Engineer: The target is an AAA family ATPase from Bacillota, possibly just one domain of it, and the binder is a 94-residue minibinder.

The target sequence is: MGSLRFTQENQNILFIGTSGVGKTHLATAIGIEGCKQGISTQFIRCSDLINKLQTARVQGRSEEVLRRYARFQILIIDEIGYLPIESVGAKLFFQLIERRYERKSTIITTNIPLSKWGNTFSDKMLANAILDRLVHHAKVIRITGRSY

The starting binder is: NEYEIVRSLLDIFIEVADEIASQPNPTQEELENLLQGAIVLGLIVSQAMGVDKGTFESFLDDLSALAEEIGEDPTPEGIDRLREFVRNFVEENQ

This is the structural model for those sequences.
Amino acid sequence: MGSLRFTQENQNILFIGTSGVGKTHLATAIGIEGCKQGISTQFIRCSDLINKLQTARVQGRSEEVLRRYARFQILIIDEIGYLPIESVGAKLFFQLIERRYERKSTIITTNIPLSKWGNTFSDKMLANAILDRLVHHAKVIRITGRSY
Amino acid sequence: NEYEIVRSLLDIFIEVADEIASQPNPTQEELENLLQGAIVLGLIVSQAMGVDKGTFESFLDDLSALAEEIGEDPTPEGIDRLREFVRNFVEENQ
């Protein structure tokens, strides 16, 4: 057993900022240092994650990539809502969130209100399902004071 | 060696916070960078040190309240308050 305590506590955190561009440099550096210390932490921009999942699907490697991102103790997904996500990408994203639900900690950063996520995910029912998984027991931190 | 992990993470955060506070006009972008860093740091430290969920949730509540007090036009003094808040959390839980 390493020197780290590995609790089963998970916490989803939603950070709603005023501008998302260029905001995660410190979080990235801290995550990299956490990985060196045995706490698997991965930072990824939302658009890059969606692209990886879609590419994996085309290549017949969806399960491999889903398992990889589902295993990180902490996954930081940056800039949700910056770009629209087409239906296939949104379904793949939901599959990842479902695998992480109540098992691992996911940090989401965004600069759009949660009420507008239906437009982002191209399907309001799917967006609501994603929000249910992310926001259930989540702590929401807002800079602009926008409420949900 | 949880102490070394915690100290290393805190040092990274403090270095950036000090750089930002050394300038007369910290930006909201810089404040948001620090807040996101504080969230990730708090979560990693909590998992490494076994901080219970209630204590970590209180940290996040207090962080959110501090962010609102600092506001959209941060000052070096506001950045210093954020730095010390994070330092105290880390030191109280190691």

What does the site look like?

Analyst: It spans a target helix carrying L26, I30 and E33, strands carrying I13, F15, I107, K139 and I141, and the glycine-rich loop around T18 and K23. The binder meets it with helices 1, 2 and 3. All the structures and outcomes here are predicted by a model, and none is measured. Each mutant is compared with the parent sequence, meaning the best design so far.

Engineer: What happens with F13->H, in the binder's helix 1?

Analyst: The modelled interaction gets much weaker. In the parent sequence, F13 rests against the target's L26, whereas the mutant has no reliable placement on the target. Histidine keeps a ring, but a smaller and more polar one, which probably makes a poor partner for leucine.

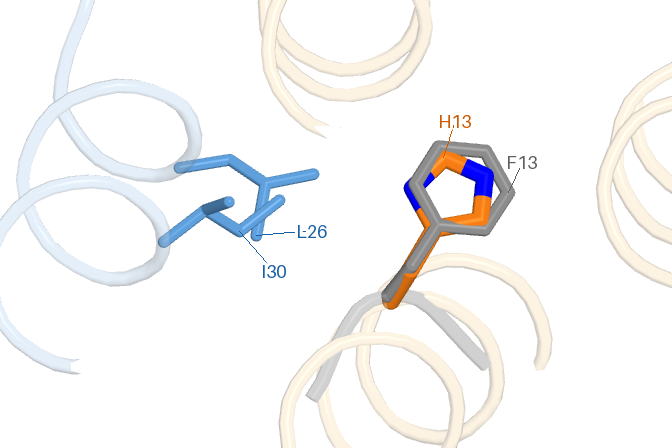
F13->H beside target L26 and I30, with the old side chain in gray, the new one in orange and target residues in blue. Only one of the repeated predictions is pictured each time, with dashes for its possible hydrogen bonds; the description keeps to bonds found in a majority of the models.

Engineer: And E32->N, in helix 2?

Analyst: That mutant scores far below the parent sequence. The binder's E32 lies against target F15, G17 and I143, and hydrogen-bonds to both the backbone and side chain of T18. With asparagine, the model cannot settle on a complex. A shorter, neutral side chain likely lacks the reach and charge that suit this loop.

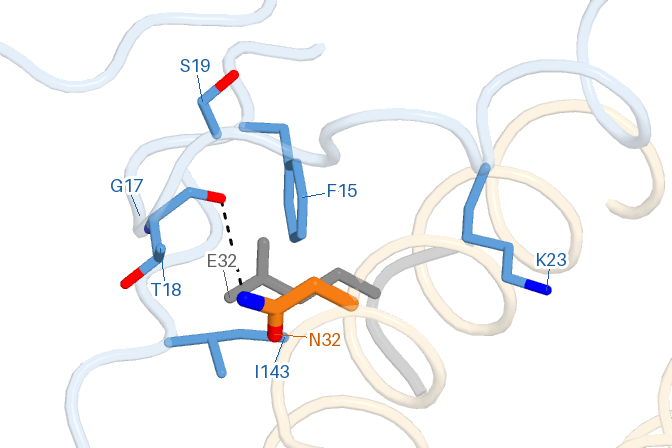
E32->N with target F15, G17, T18 and I143.

Engineer: How does L9->K fare, in helix 1?

Analyst: It is much less likely to bind, by the model. The binder's L9 packs against the target's E33, so a lysine might seem to offer a salt bridge, yet no dependable pose emerges. I infer that the position needs nonpolar bulk more than an opposite charge.

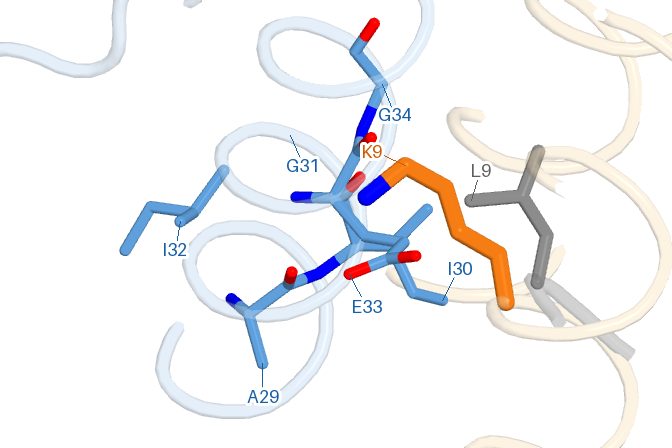
L9->K near target I30, E33 and G34.

Engineer: What about N33->L, in the binder's helix 2?

Analyst: The modelled interaction weakens sharply. N33 hydrogen-bonds to the backbone of target H25 and L26, near the start of a helix, where backbone groups often need polar partners. Leucine is similar in size but cannot make those bonds, which may be why the mutant's position is uncertain.

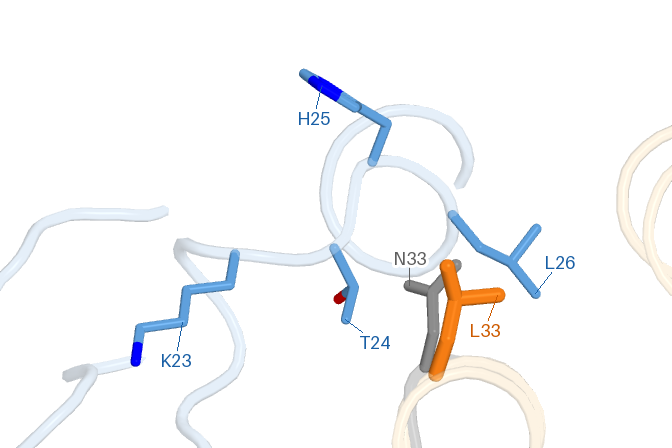
N33->L with target K23, T24, H25 and L26.

Engineer: What does E29->Q do, in the same helix?

Analyst: It scores about level with the parent sequence. The binder's E29 packs against target K23 and forms a salt bridge with it. Glutamine keeps the packing and gives up the charge pair, so that bridge appears to contribute little. The parent sequence stays as it is.

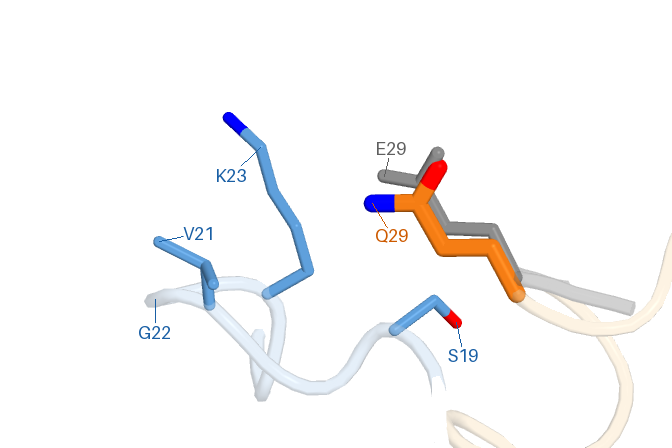
E29->Q beside target G22 and K23.

Engineer: And A48->E, further along helix 2?

Analyst: By the model, this mutant is far less likely to bind. The binder's A48 only grazes the target's I39, and with glutamate there is no trustworthy arrangement of the pair. So light a contact does not explain the loss, though a longer, charged side chain may fit badly beside isoleucine.

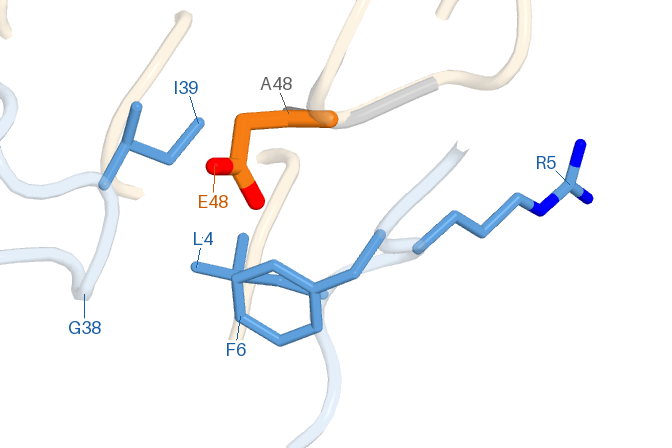
A48->E near target F6 and I39.

Engineer: How about the neighbouring substitution, Q47->E?

Analyst: The modelled interaction is essentially unchanged. The binder's Q47 leans on target I74, while glutamate just brushes T7, E9, I74 and S105. The position seems to accept a charge and looser packing, but nothing is gained and the substitution is not kept.

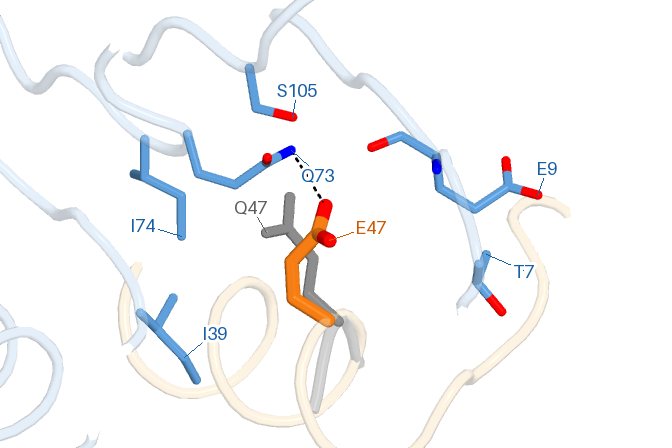
Q47->E with target T7, E9, I74 and S105.

Engineer: What comes of E57->A, in helix 3?

Analyst: It scores well below the parent sequence, by a large margin. The binder's E57 lies along target K139, which also forms a salt bridge with the binder's D61. The alanine mutant cannot be placed with confidence. It may miss glutamate's length or its negative charge near the lysine, and this substitution removes both.

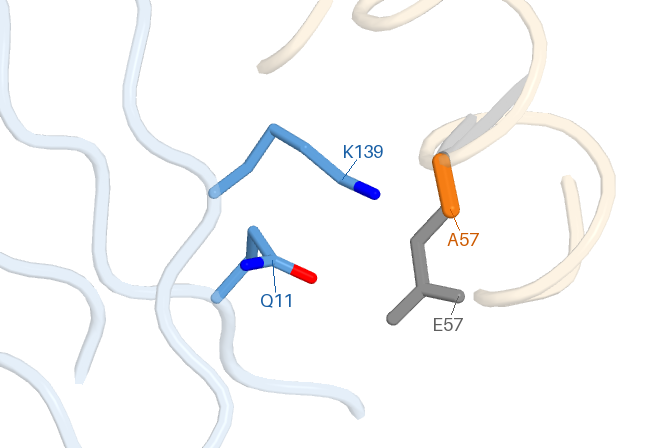
E57->A with target Q11 and K139.

Engineer: Back in helix 1, what about L9->F?

Analyst: This one is about as likely to bind as the parent sequence, by the model. Leucine packs on target E33, and phenylalanine spreads over I30, E33, G34 and Q37. Elsewhere, the binder's E29 loses its packing and salt bridge with K23. Together with the lysine result, this suggests that the position wants a hydrophobic residue, with no net reward for a bigger one. L9 stays.

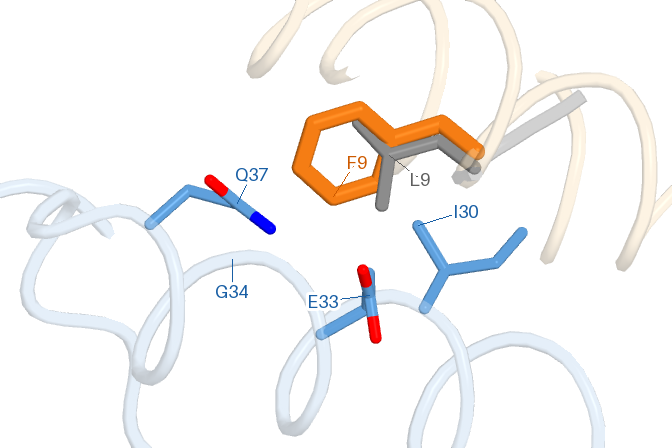
L9->F with target I30, E33, G34 and Q37.

Engineer: And F13->M, in that helix too?

Analyst: The modelled interaction becomes far weaker. F13's contact with target L26 gives way to an unresolved pose. Methionine is hydrophobic but flexible, and histidine is a ring but polar. Since both fare badly, the broad, rigid, nonpolar face of phenylalanine is probably what counts.

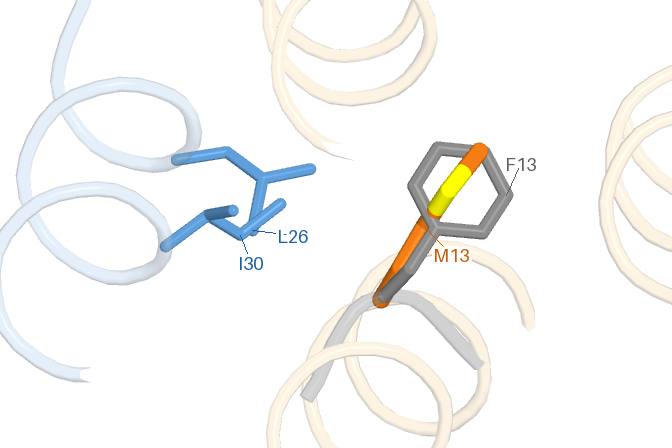
F13->M beside target L26 and I30.

Engineer: What does A67->Y do, in helix 3?

Analyst: The mutant falls far below the parent sequence. The binder's A67 makes only glancing contact with target I143, and tyrosine leaves the model unsure where the binder sits. There may be too little room for a large ring, although the contacts alone do not show that.

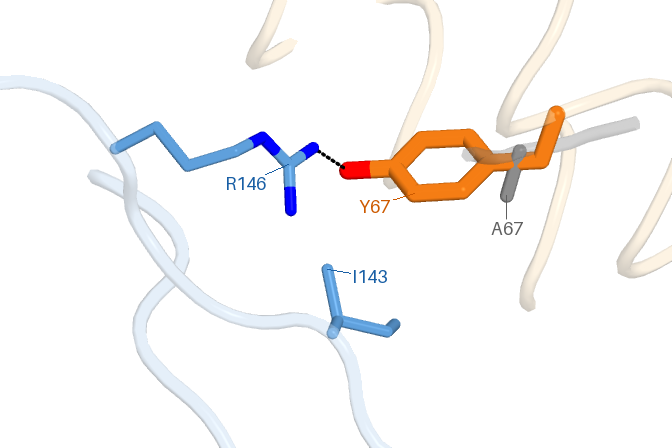
A67->Y near target I143 and R146.

Engineer: How does S64->D go, also in helix 3?

Analyst: The modelled interaction is neither stronger nor weaker to speak of. The binder's S64 packs against target I141. Aspartate keeps that contact and adds a hydrogen bond to the backbone of R142, while the binder's E29 loses its packing and salt bridge with K23. A new hydrogen bond need not bring a net gain, and this one is not carried forward.

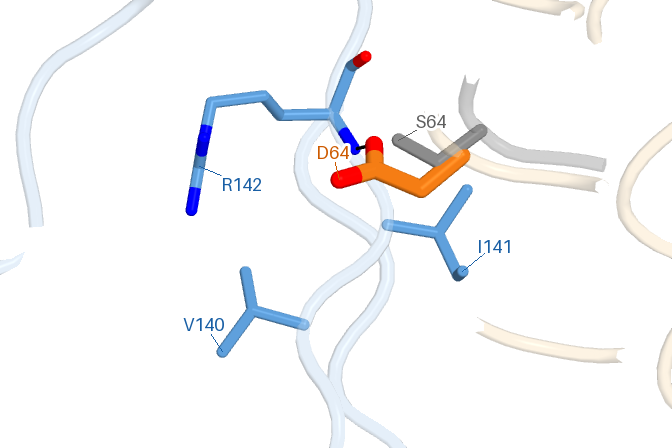
S64->D with target V140, I141 and R142.

Engineer: And E2->N, near the binder's N-terminus?

Analyst: It scores much the same as the parent sequence. E2 has no persistent contact with the target, and asparagine picks up packing against L4. Meanwhile, the binder's S8 loses its hydrogen bond to target E33, and E29 comes away from K23. These look like peripheral contacts that can be traded at little cost. E2 remains.

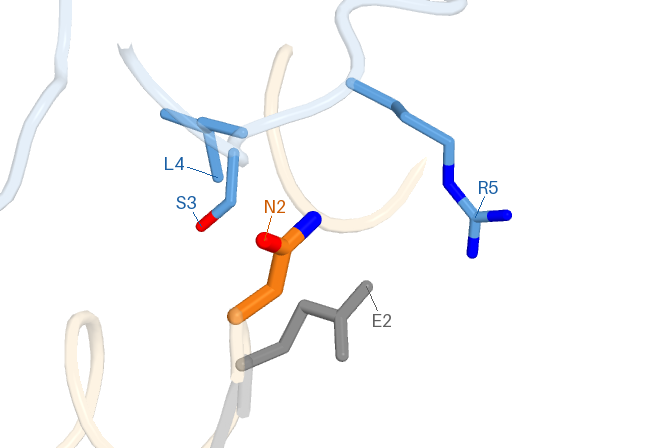
E2->N beside target S3, L4 and R5.

Engineer: What about N33->W, in helix 2?

Analyst: Binding is much less likely, by the model. N33's hydrogen bonds to the backbone of target H25 and L26 are replaced by no clear pose at all. Tryptophan is bulky and, like leucine, lacks a side-chain amide. Both results point to a need for a compact polar group against that backbone.

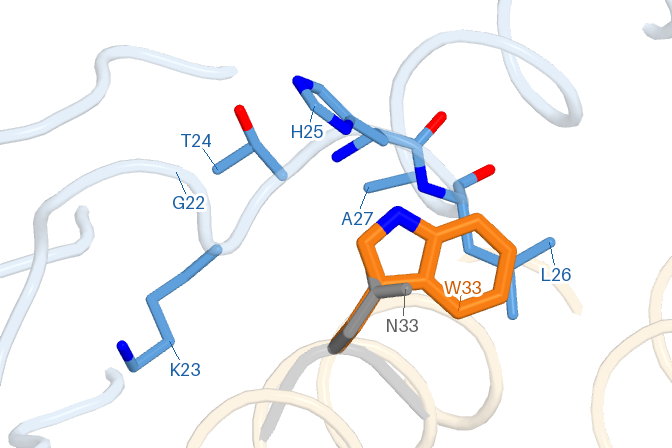
N33->W with target K23, T24, H25 and L26.

Engineer: And S64->P, in helix 3?

Analyst: That scores far below the parent sequence. Serine sits against target I141, but the proline mutant finds no convincing fit. Aspartate is tolerated here, so the likely trouble is the binder's backbone: proline lacks the amide hydrogen that a helix needs and can kink it.

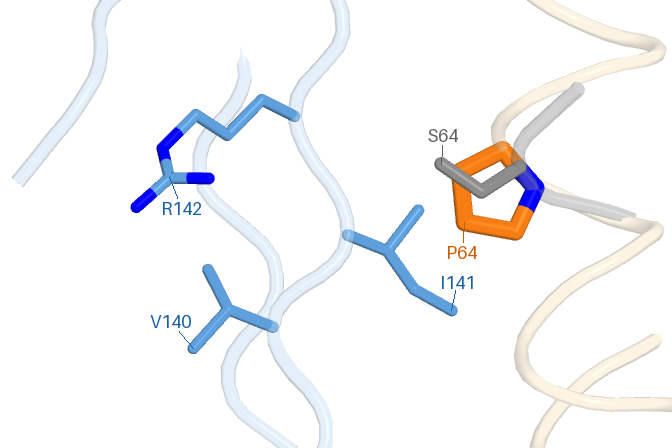
S64->P near target V140, I141 and R142.

Engineer: What happens with Q36->L, in helix 2?

Analyst: The modelled interaction gets much stronger. The binder's Q36 packs on target F15, and leucine keeps that contact while also reaching T24, A27 and T109. The binder's N33 gains packing against K23, and E29 loses its packing and salt bridge there. Phenylalanine, alanine and the threonine methyl groups can offer a largely nonpolar pocket, which leucine probably fills better than a polar amide does. This mutant becomes the parent sequence.

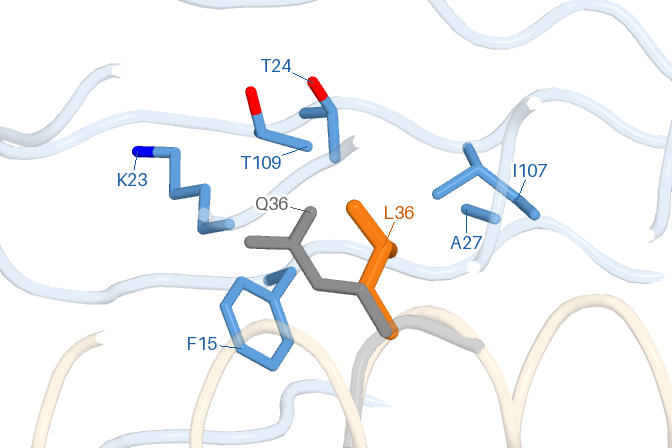
Q36->L with target F15, T24, A27 and T109.

Engineer: With L36 in place, what does S64->A do, in helix 3?

Analyst: It scores above the new parent sequence. In that parent, S64 only skims target V140 and I141, and alanine is just as lightly in touch with those and R142. Elsewhere, the binder's L31 gains packing on target I143, while its I39 loses contact with F15. These shifts do not clearly explain the gain. Alanine favors a helix more than serine or aspartate, and proline disrupts one, so a steadier helix 3 is a plausible reason. The substitution is kept.

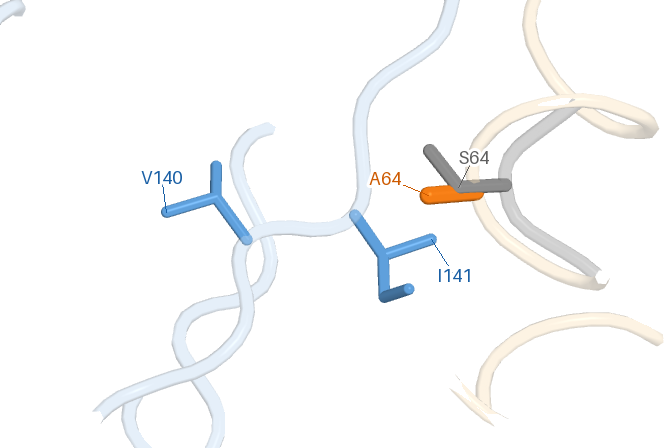
S64->A beside target V140 and I141.

Engineer: Which design comes out best overall?

Analyst: The one carrying Q36->L and S64->A. It scores far above the starting binder, and its interface is predicted with confidence.

Its sequence is: NEYEIVRSLLDIFIEVADEIASQPNPTQEELENLLLGAIVLGLIVSQAMGVDKGTFESFLDDLAALAEEIGEDPTPEGIDRLREFVRNFVEENQ

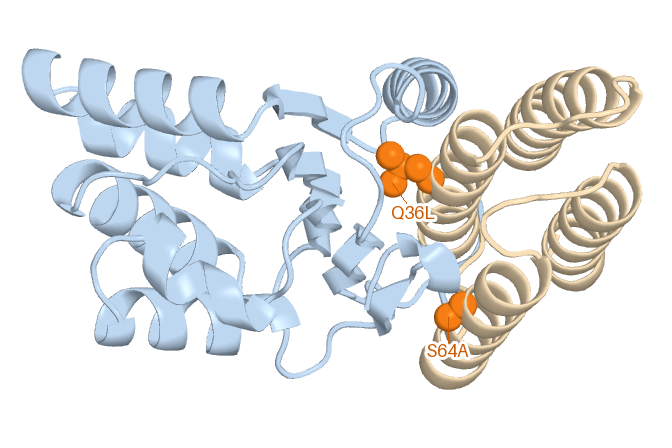
The whole final complex, with the target in pale blue, the binder in pale orange and the side chains that differ from the start as orange spheres.

Engineer: So what does this target want from a binder?

Analyst: The predictions favor a hydrophobic face on helix 2, with leucine at binder position 36 set among target F15, T24, A27 and T109. Around it, the binder's L35, I39, V40, L41, L43 and I44 cover the strands and the helix carrying I30, although no substitution tests them. On helix 1, the model prefers phenylalanine at 13 against target L26, and leucine or phenylalanine at 9.

It also favors particular polar side chains: E32 for the target's T18 loop, N33 for the backbone of H25 and L26, and E57 alongside K139, where the untested D61 makes a salt bridge. Alanine is the preferred residue among those tried at binder positions 48, 64 and 67. Positions 2, 29 and 47 accept the polar swaps tried, and the salt bridge to target K23 appears dispensable.

The changes to avoid, by these predictions, are lysine at 9, histidine or methionine at 13, shortening E32 or E57, hydrophobic replacements for N33, glutamate at 48, tyrosine at 67 and proline at 64 within helix 3.